Q: Which surface of the target does this nanobody cover? The target is a DUF1902 domain-containing protein from a Chloroflexota bacterium.

Target: MIEVTATPEASGWTCHVNVEDAGRTVSEHIVRATTQDLESLSPGARVEDLVRRSFEFLLERESPQSILRTFTLADISLYFPEYASVIGRK

Starting nanobody: QVQLQESGGGLVQAGESLRLSCAASGGTSSIRTMGWFRQAPGKEREFVASIYWKNGNTYAMDFVKGRFTISRDNSKNTLYLQMNSLKPEDTAVYYCAASTVILVGPDEELYAYWGQGTQVTVSS

Computed backbone of the complex, before any changes:
Amino acid sequence: MIEVTATPEASGWTCHVNVEDAGRTVSEHIVRATTQDLESLSPGARVEDLVRRSFEFLLERESPQSILRTFTLADISLYFPEYASVIGRK
Amino acid sequence: QVQLQESGGGLVQAGESLRLSCAASGGTSSIRTMGWFRQAPGKEREFVASIYWKNGNTYAMDFVKGRFTISRDNSKNTLYLQMNSLKPEDTAVYYCAASTVILVGPDEELYAYWGQGTQVTVSS
Repeated sequence: MIEVTATPEASGWTCHVNVEDAGRTVSEHIVRATTQDLESLSPGARVEDLVRRSFEFLLERESPQSILRTFTLADISLYFPEYASVIGRK
Repeated sequence: QVQLQESGGGLVQAGESLRLSCAASGGTSSIRTMGWFRQAPGKEREFVASIYWKNGNTYAMDFVKGRFTISRDNSKNTLYLQMNSLKPEDTAVYYCAASTVILVGPDEELYAYWGQGTQVTVSS
């Protein structure tokens, strides 16, 4: 289960992400997303939904412990060129 | 404990090529990212390139694009750096580094394991 709480900023959001398993927190992350990230990746979606789906994408590929604690959505594309196309299909 | 050993450094003339290797041993199943850093005399260590171990995707600094290629051989737990068209400015100690997390960029503090370094010297 992935819980996302977004805090608005001038050009985007700071998102606090809790990854839970059986009601227990297994990891916590801080993810920055810009308004441009949201517009380009998932127009019309809530940023919380975009960040949650991005974590689903990452967790299909790596364990929660292998995901950096603080990063930006743009960092995902550095190593996963398919990320934008996969996220855009939802 | 992950251990990293670089090899392949040496003295070459400008315009020549060199391939560095970094053999990883120990608990290598925890490695998610590997990369190369370099430190020229009197300068701070700088990021060169990195690779996400699982899929082989790479990230490299602009100053080496077109000249340097990072790659890996999963079956040998070995990281490579192919350096072409070498310049005297490339003279440095080259370090292999590894991290247990993904999405690591050029921030050397996120790399937990380091090799001893291999010297590359490029004469004009």

A: It covers two helical segments and the stretch between them, including the target's hydrophobic L68, F71, I76, Y79 and F80 and its polar E62 and S66. All structures and binding outcomes here are predicted by a model, not measured. Numbering runs sequentially along each chain, without an antibody scheme, and every change is in the binder.

Q: What does V101L+L110H in CDR3 do?

A: It is predicted to strengthen binding and becomes the reference, the design that later mutants build on. V101 touches target S66 and L68, whereas L101 keeps only S66. H110 lies against target L68 as the leucine does. The contacts do not explain the gain, and neither change can be credited alone.

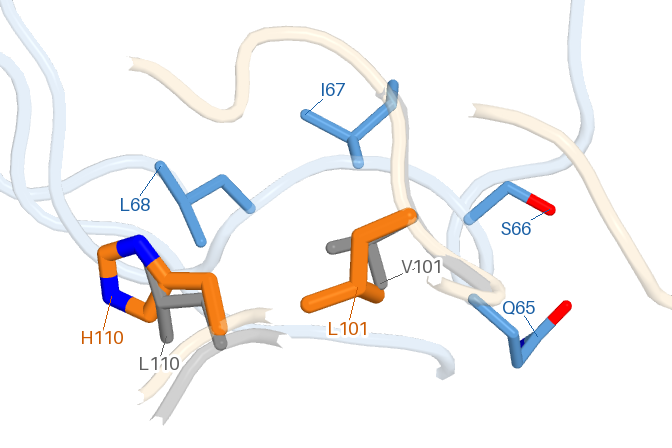
V101L+L110H near target S66 and L68, with old side chains gray, new ones orange and target residues blue. Each close-up shows one of several predicted models, with close polar atoms joined by dashes; the text counts only contacts that most of the models share.

Q: And I102L+L103P, in the same loop?

A: Predicted affinity falls sharply. Position 102 loses target I67, while proline at 103 gives up target L58 and F80 and picks up D75. Proline's short ring probably cannot fill the space leucine occupies, though either change could be responsible.

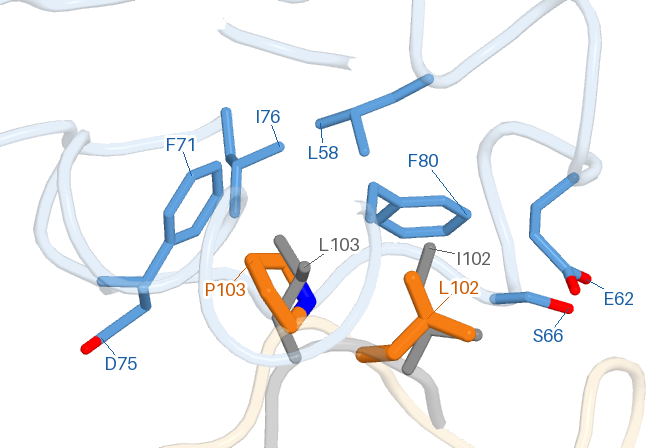
I102L+L103P with target L58, E62, F71 and F80.

Q: What about L101G?

A: It is strongly disfavored by the calculation. Leucine rests on target S66, which glycine only grazes, and binder S50, N57 and Y59 lose contacts with target Y79. A side chain here may help hold CDR3 in shape.

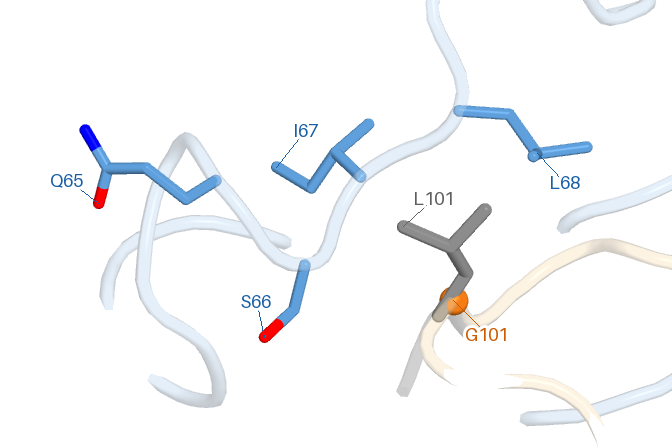
L101G beside target Q65 through L68.

Q: How does Y59I in CDR2 fare?

A: It is predicted to be beneficial and joins the reference. Isoleucine touches target L78 and Y79, just as tyrosine does. Elsewhere, binder I102 gains a backbone hydrogen bond with target L68, binder L103 trades target F80 for Y79, and binder S50 loses its bond to that tyrosine. The smaller side chain may let the loops settle more closely.

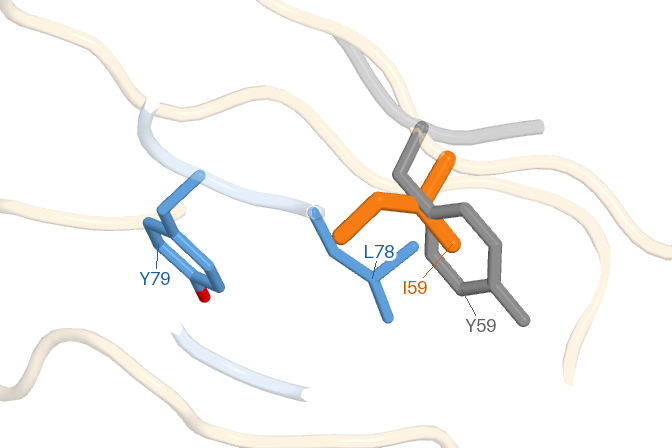
Y59I with target L78 and Y79.

Q: What happens with I102M?

A: It is predicted to destabilize the complex greatly. Methionine keeps target E62, I67 and F80 and reaches L58, but loses Y79 and the backbone bond with L68. Isoleucine, branched near the backbone, probably supports that strand-like pairing better than a long, flexible chain.

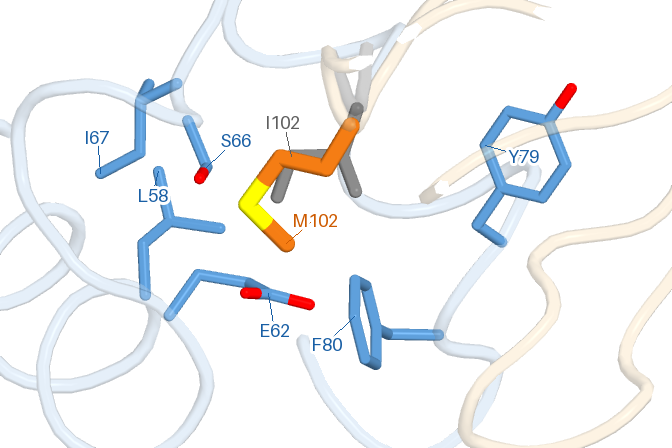
I102M among target L58, I67, Y79 and F80.

Q: And L101G+H110Y?

A: Predicted affinity falls steeply. L101 touches target S66 and L68 in this reference, while glycine merely brushes S66 and Y79. Y110 preserves the contact with target L68, but binder V104 loses its backbone bond to target Y79. Given its effect alone, glycine is the likely cause.

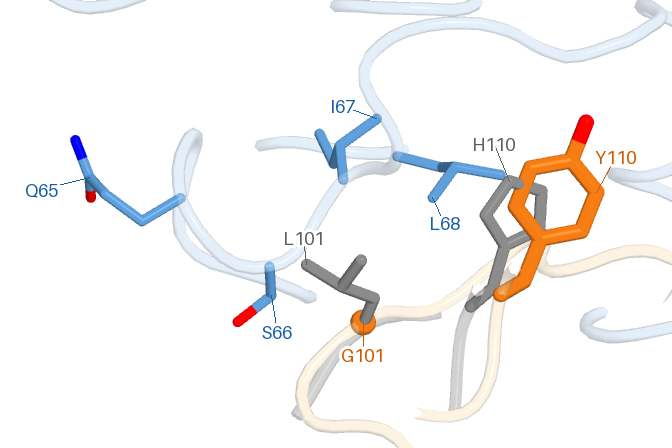
L101G+H110Y near target S66 and L68.

Q: What about Y52L+L101F, spanning CDR2 and CDR3?

A: This mutant is predicted to weaken binding. Leucine at 52 still meets target Y79 and F80 but loses tyrosine's packing and hydrogen bond with E62, a plausible cost. F101 adds target I67, yet neighboring I102 loses its backbone bond with target L68, so both changes may contribute.

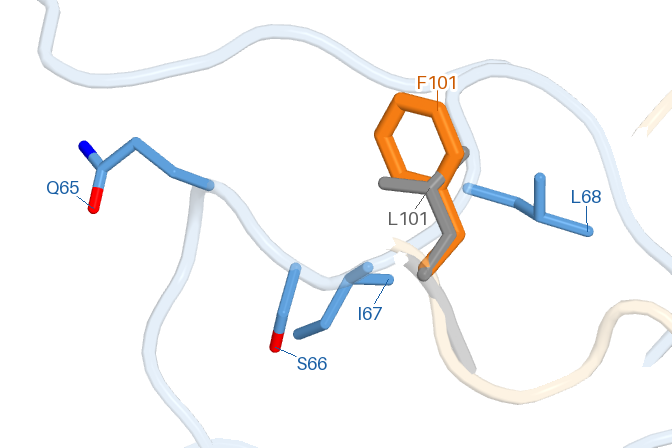
L101F beside target S66, I67 and L68.

Q: How about N55H+L101K, in the same two loops?

A: The calculation strongly disfavors it. N55 hydrogen-bonds to the backbone of target Y79, whereas histidine leans on target F80. K101 adds a bond to the backbone of target Q65, but binder N57 and I102 lose theirs to target L78 and L68, respectively. The new bond apparently cannot offset those losses.

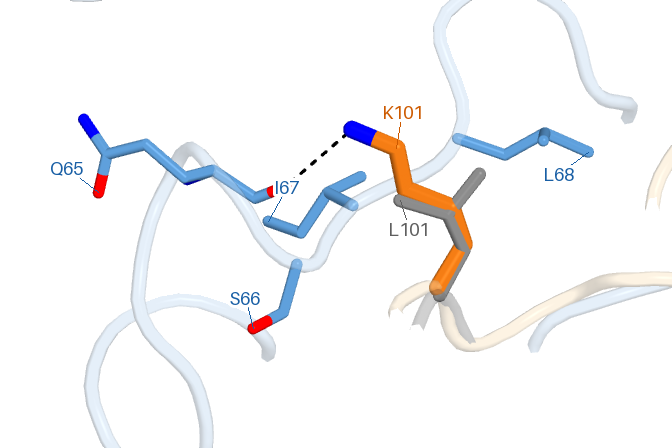
L101K with target Q65, S66 and L68.

Q: What comes of N57G+L101F+V104M?

A: It is predicted to be deleterious. Glycine in CDR2 gives up asparagine's bond to the backbone of target L78 and its contact with P81. F101 keeps leucine's partners, and M104 in CDR3 adds target L68. The loss at 57 could explain the result, although phenylalanine at 101 also appears in an earlier disfavored mutant.

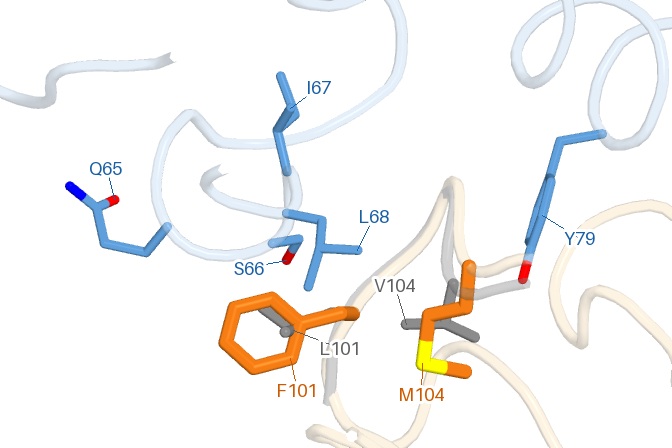
L101F+V104M near target S66, L68 and Y79.

Q: And R32K+N57S+V104L, with one change in each CDR?

A: Predicted affinity rises, and all three changes enter the reference. K32 keeps the salt bridge with target E62 and adds packing against E62 and S66. Position 57 moves from target L78 and P81 to Y79, touching it and bonding to its backbone. L104 retains the backbone bond to target Y79 and reaches the hydrophobic L68. Any of these could help, and their shares are unknown.

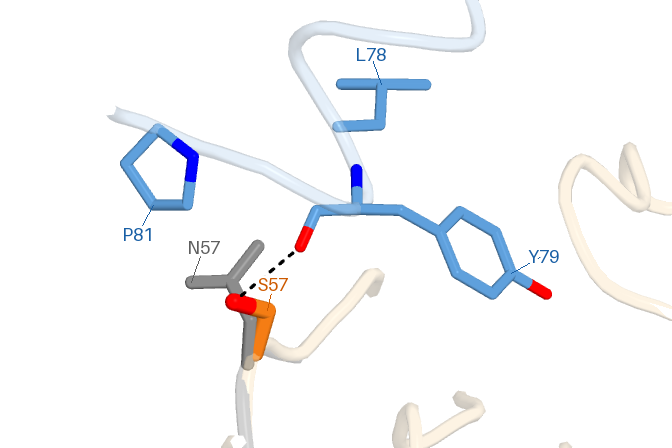
N57S with target L78, Y79 and P81.

Q: What does T33F in CDR1 do?

A: It is predicted to weaken binding substantially. Threonine hydrogen-bonds to target Y79, while phenylalanine only rests against it. Binder I102 also loses target Y79, and binder L103 loses target D75, suggesting that the ring disturbs a spot suited to a small polar group.

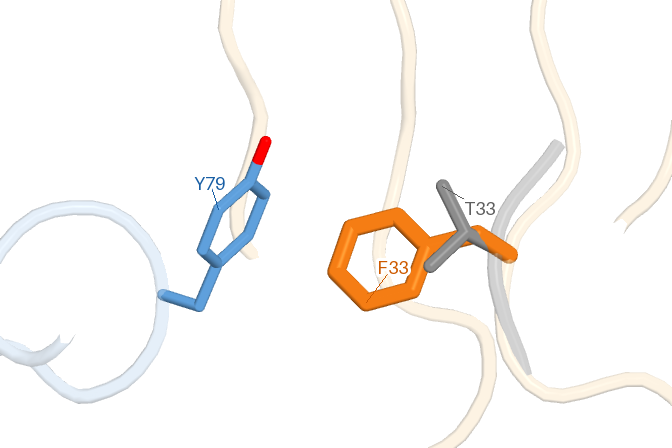
T33F beside target Y79.

Q: How does I59L+L101T+L103F fare?

A: It is heavily disfavored by the calculation. L59 loses target Y79 and hardly reaches L78, while T101 keeps target S66. F103 adds target I67 and a backbone bond to Y79, but binder T33 loses its bond to that tyrosine and binder I102 leaves target E62. Poorer packing at 59 and crowding at 103 are both plausible causes.

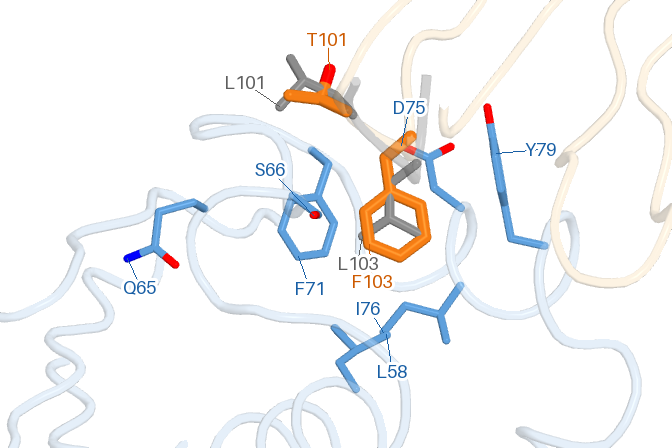
L101T+L103F with target S66, F71, I76 and Y79.

Q: What about S57L+I102N+L104R?

A: Predicted affinity falls a long way. In the reference, all three positions contact target Y79, with I102 also against target I67 and F80, and L104 against target L68. The mutant cannot be placed reliably, so its contacts are unknown. Polar and charged groups probably suit that hydrophobic patch poorly.

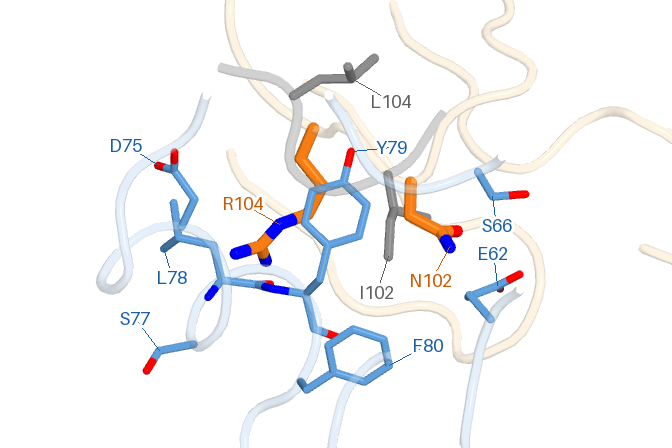
I102N+L104R laid onto the reference pose, near target E62, D75, Y79 and F80.

Q: And S57V+I102L?

A: The pair is predicted to be strongly deleterious. Valine touches target Y79 and P81 but lacks serine's hydroxyl, and the bond to the target backbone disappears. L102 retains isoleucine's partners and adds target S66, so the contacts do not reveal any cost at that position.

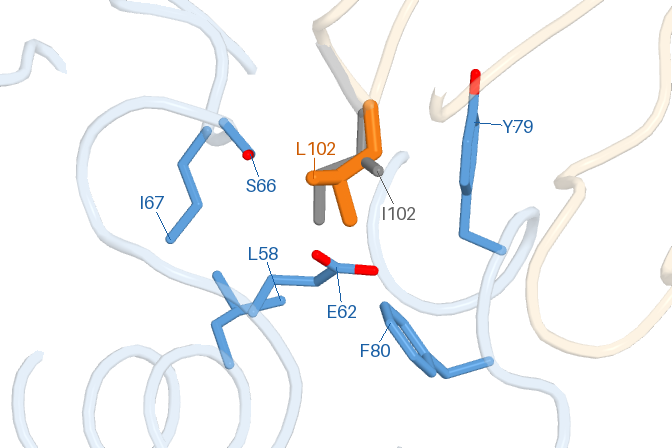
I102L among target E62, S66, I67 and F80.

Q: What happens with L101V+I102L?

A: It is predicted to destabilize the complex markedly. Valine, the starting residue at 101, adds target L68 to S66. L102 exchanges target I67 for S66, and binder T33 loses its bond to target Y79. Leucine's different branching may fit poorly at 102, though the reversion could also matter.

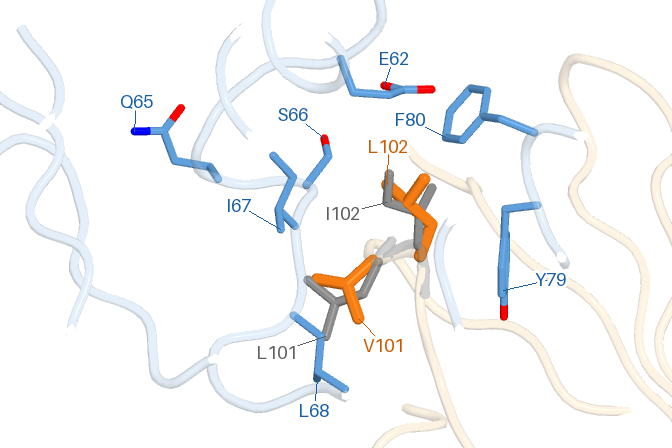
L101V+I102L with target S66, I67, L68 and Y79.

Q: How about Y52R+I102F?

A: The calculation disfavors it by a wide margin. Binder Y52 and I102 both sit against target E62, Y79 and F80 in the reference, but no dependable arrangement emerges for the mutant. Adding a charge and a bulky ring may disrupt that shared site.

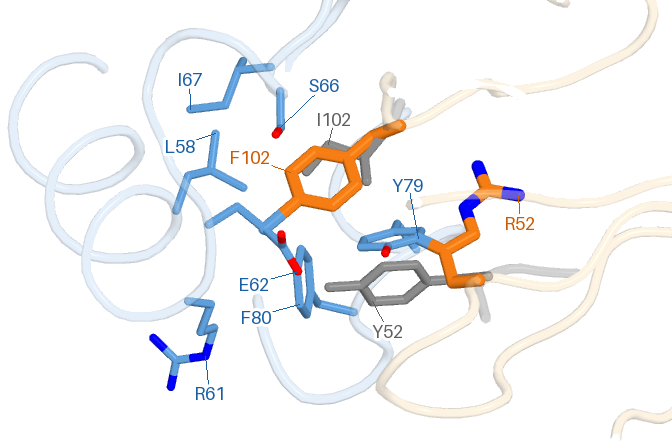
Y52R+I102F near target E62, Y79 and F80.

Q: What does I102L+L104F do?

A: Predicted affinity falls sharply. L102 loses target E62, I67 and the backbone bond with L68. F104 gives up target L68 and the backbone bond to Y79, lying instead on F71, D75, I76 and Y79. Binder L103 loses target L58 and F71, as though the ring were displacing it.

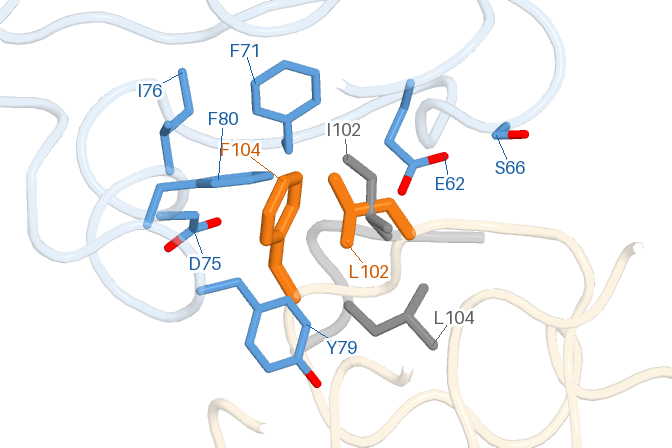
I102L+L104F with target F71, D75, I76 and Y79.

Q: And L103F by itself?

A: It is predicted to weaken binding greatly. Phenylalanine keeps leucine's contacts with target L58, F71, D75, I76 and Y79, adding I67, F80 and a backbone bond to Y79. Those gains do not explain the outcome. The ring may be too large for the site, and touching more residues need not mean fitting better.

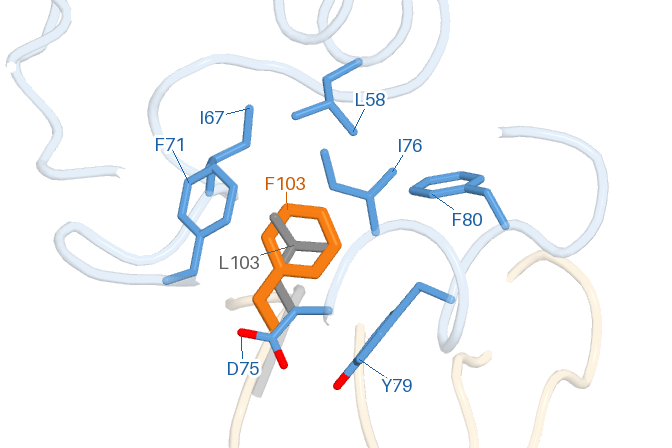
L103F among target L58, I67, F71, I76 and F80.

Q: Which design comes out best overall?

A: The one carrying R32K+N57S+Y59I+V101L+V104L+L110H. The calculation strongly favors it over the start, and its interface is predicted with confidence.

Final nanobody: QVQLQESGGGLVQAGESLRLSCAASGGTSSIKTMGWFRQAPGKEREFVASIYWKNGSTIAMDFVKGRFTISRDNSKNTLYLQMNSLKPEDTAVYYCAASTLILLGPDEEHYAYWGQGTQVTVSS

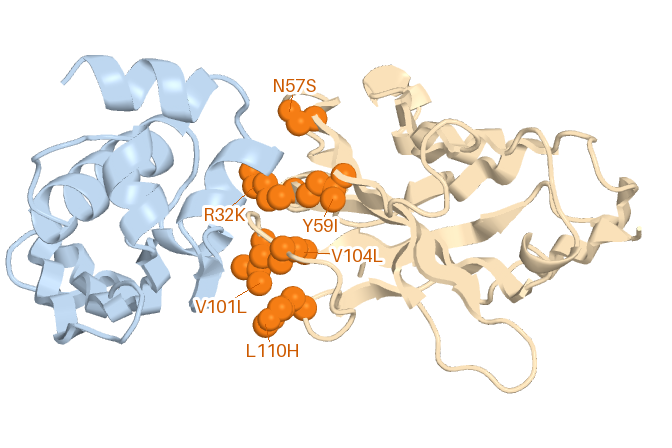
The final complex, with the target pale blue, the binder pale orange and side chains that differ from the start as orange spheres.

Q: What does this target want from a binder?

A: The predictions favor an aliphatic CDR3 core. Binder I102 pairs with the backbone of target S66 and L68, while binder L103 fills the patch around target L58, F71 and I76. Leucines at 101 and 104 flank them, with H110 against target L68.

Around target Y79, the favored design has small hydrogen-bonding side chains at binder 33, 55 and 57, plus isoleucine at 59, the only change shown to be favored on its own. Target E62 takes a salt bridge from binder K32 and a hydrogen bond from binder Y52.

The predictions argue most directly against glycine at 101, methionine at 102 and phenylalanine at 33 or 103. Every mutant replacing I102 is strongly disfavored, even with leucine, although only methionine is tested alone. Removing the hydrogen-bonding groups at 52, 55 or 57 also looks costly, on the weaker evidence of combined changes.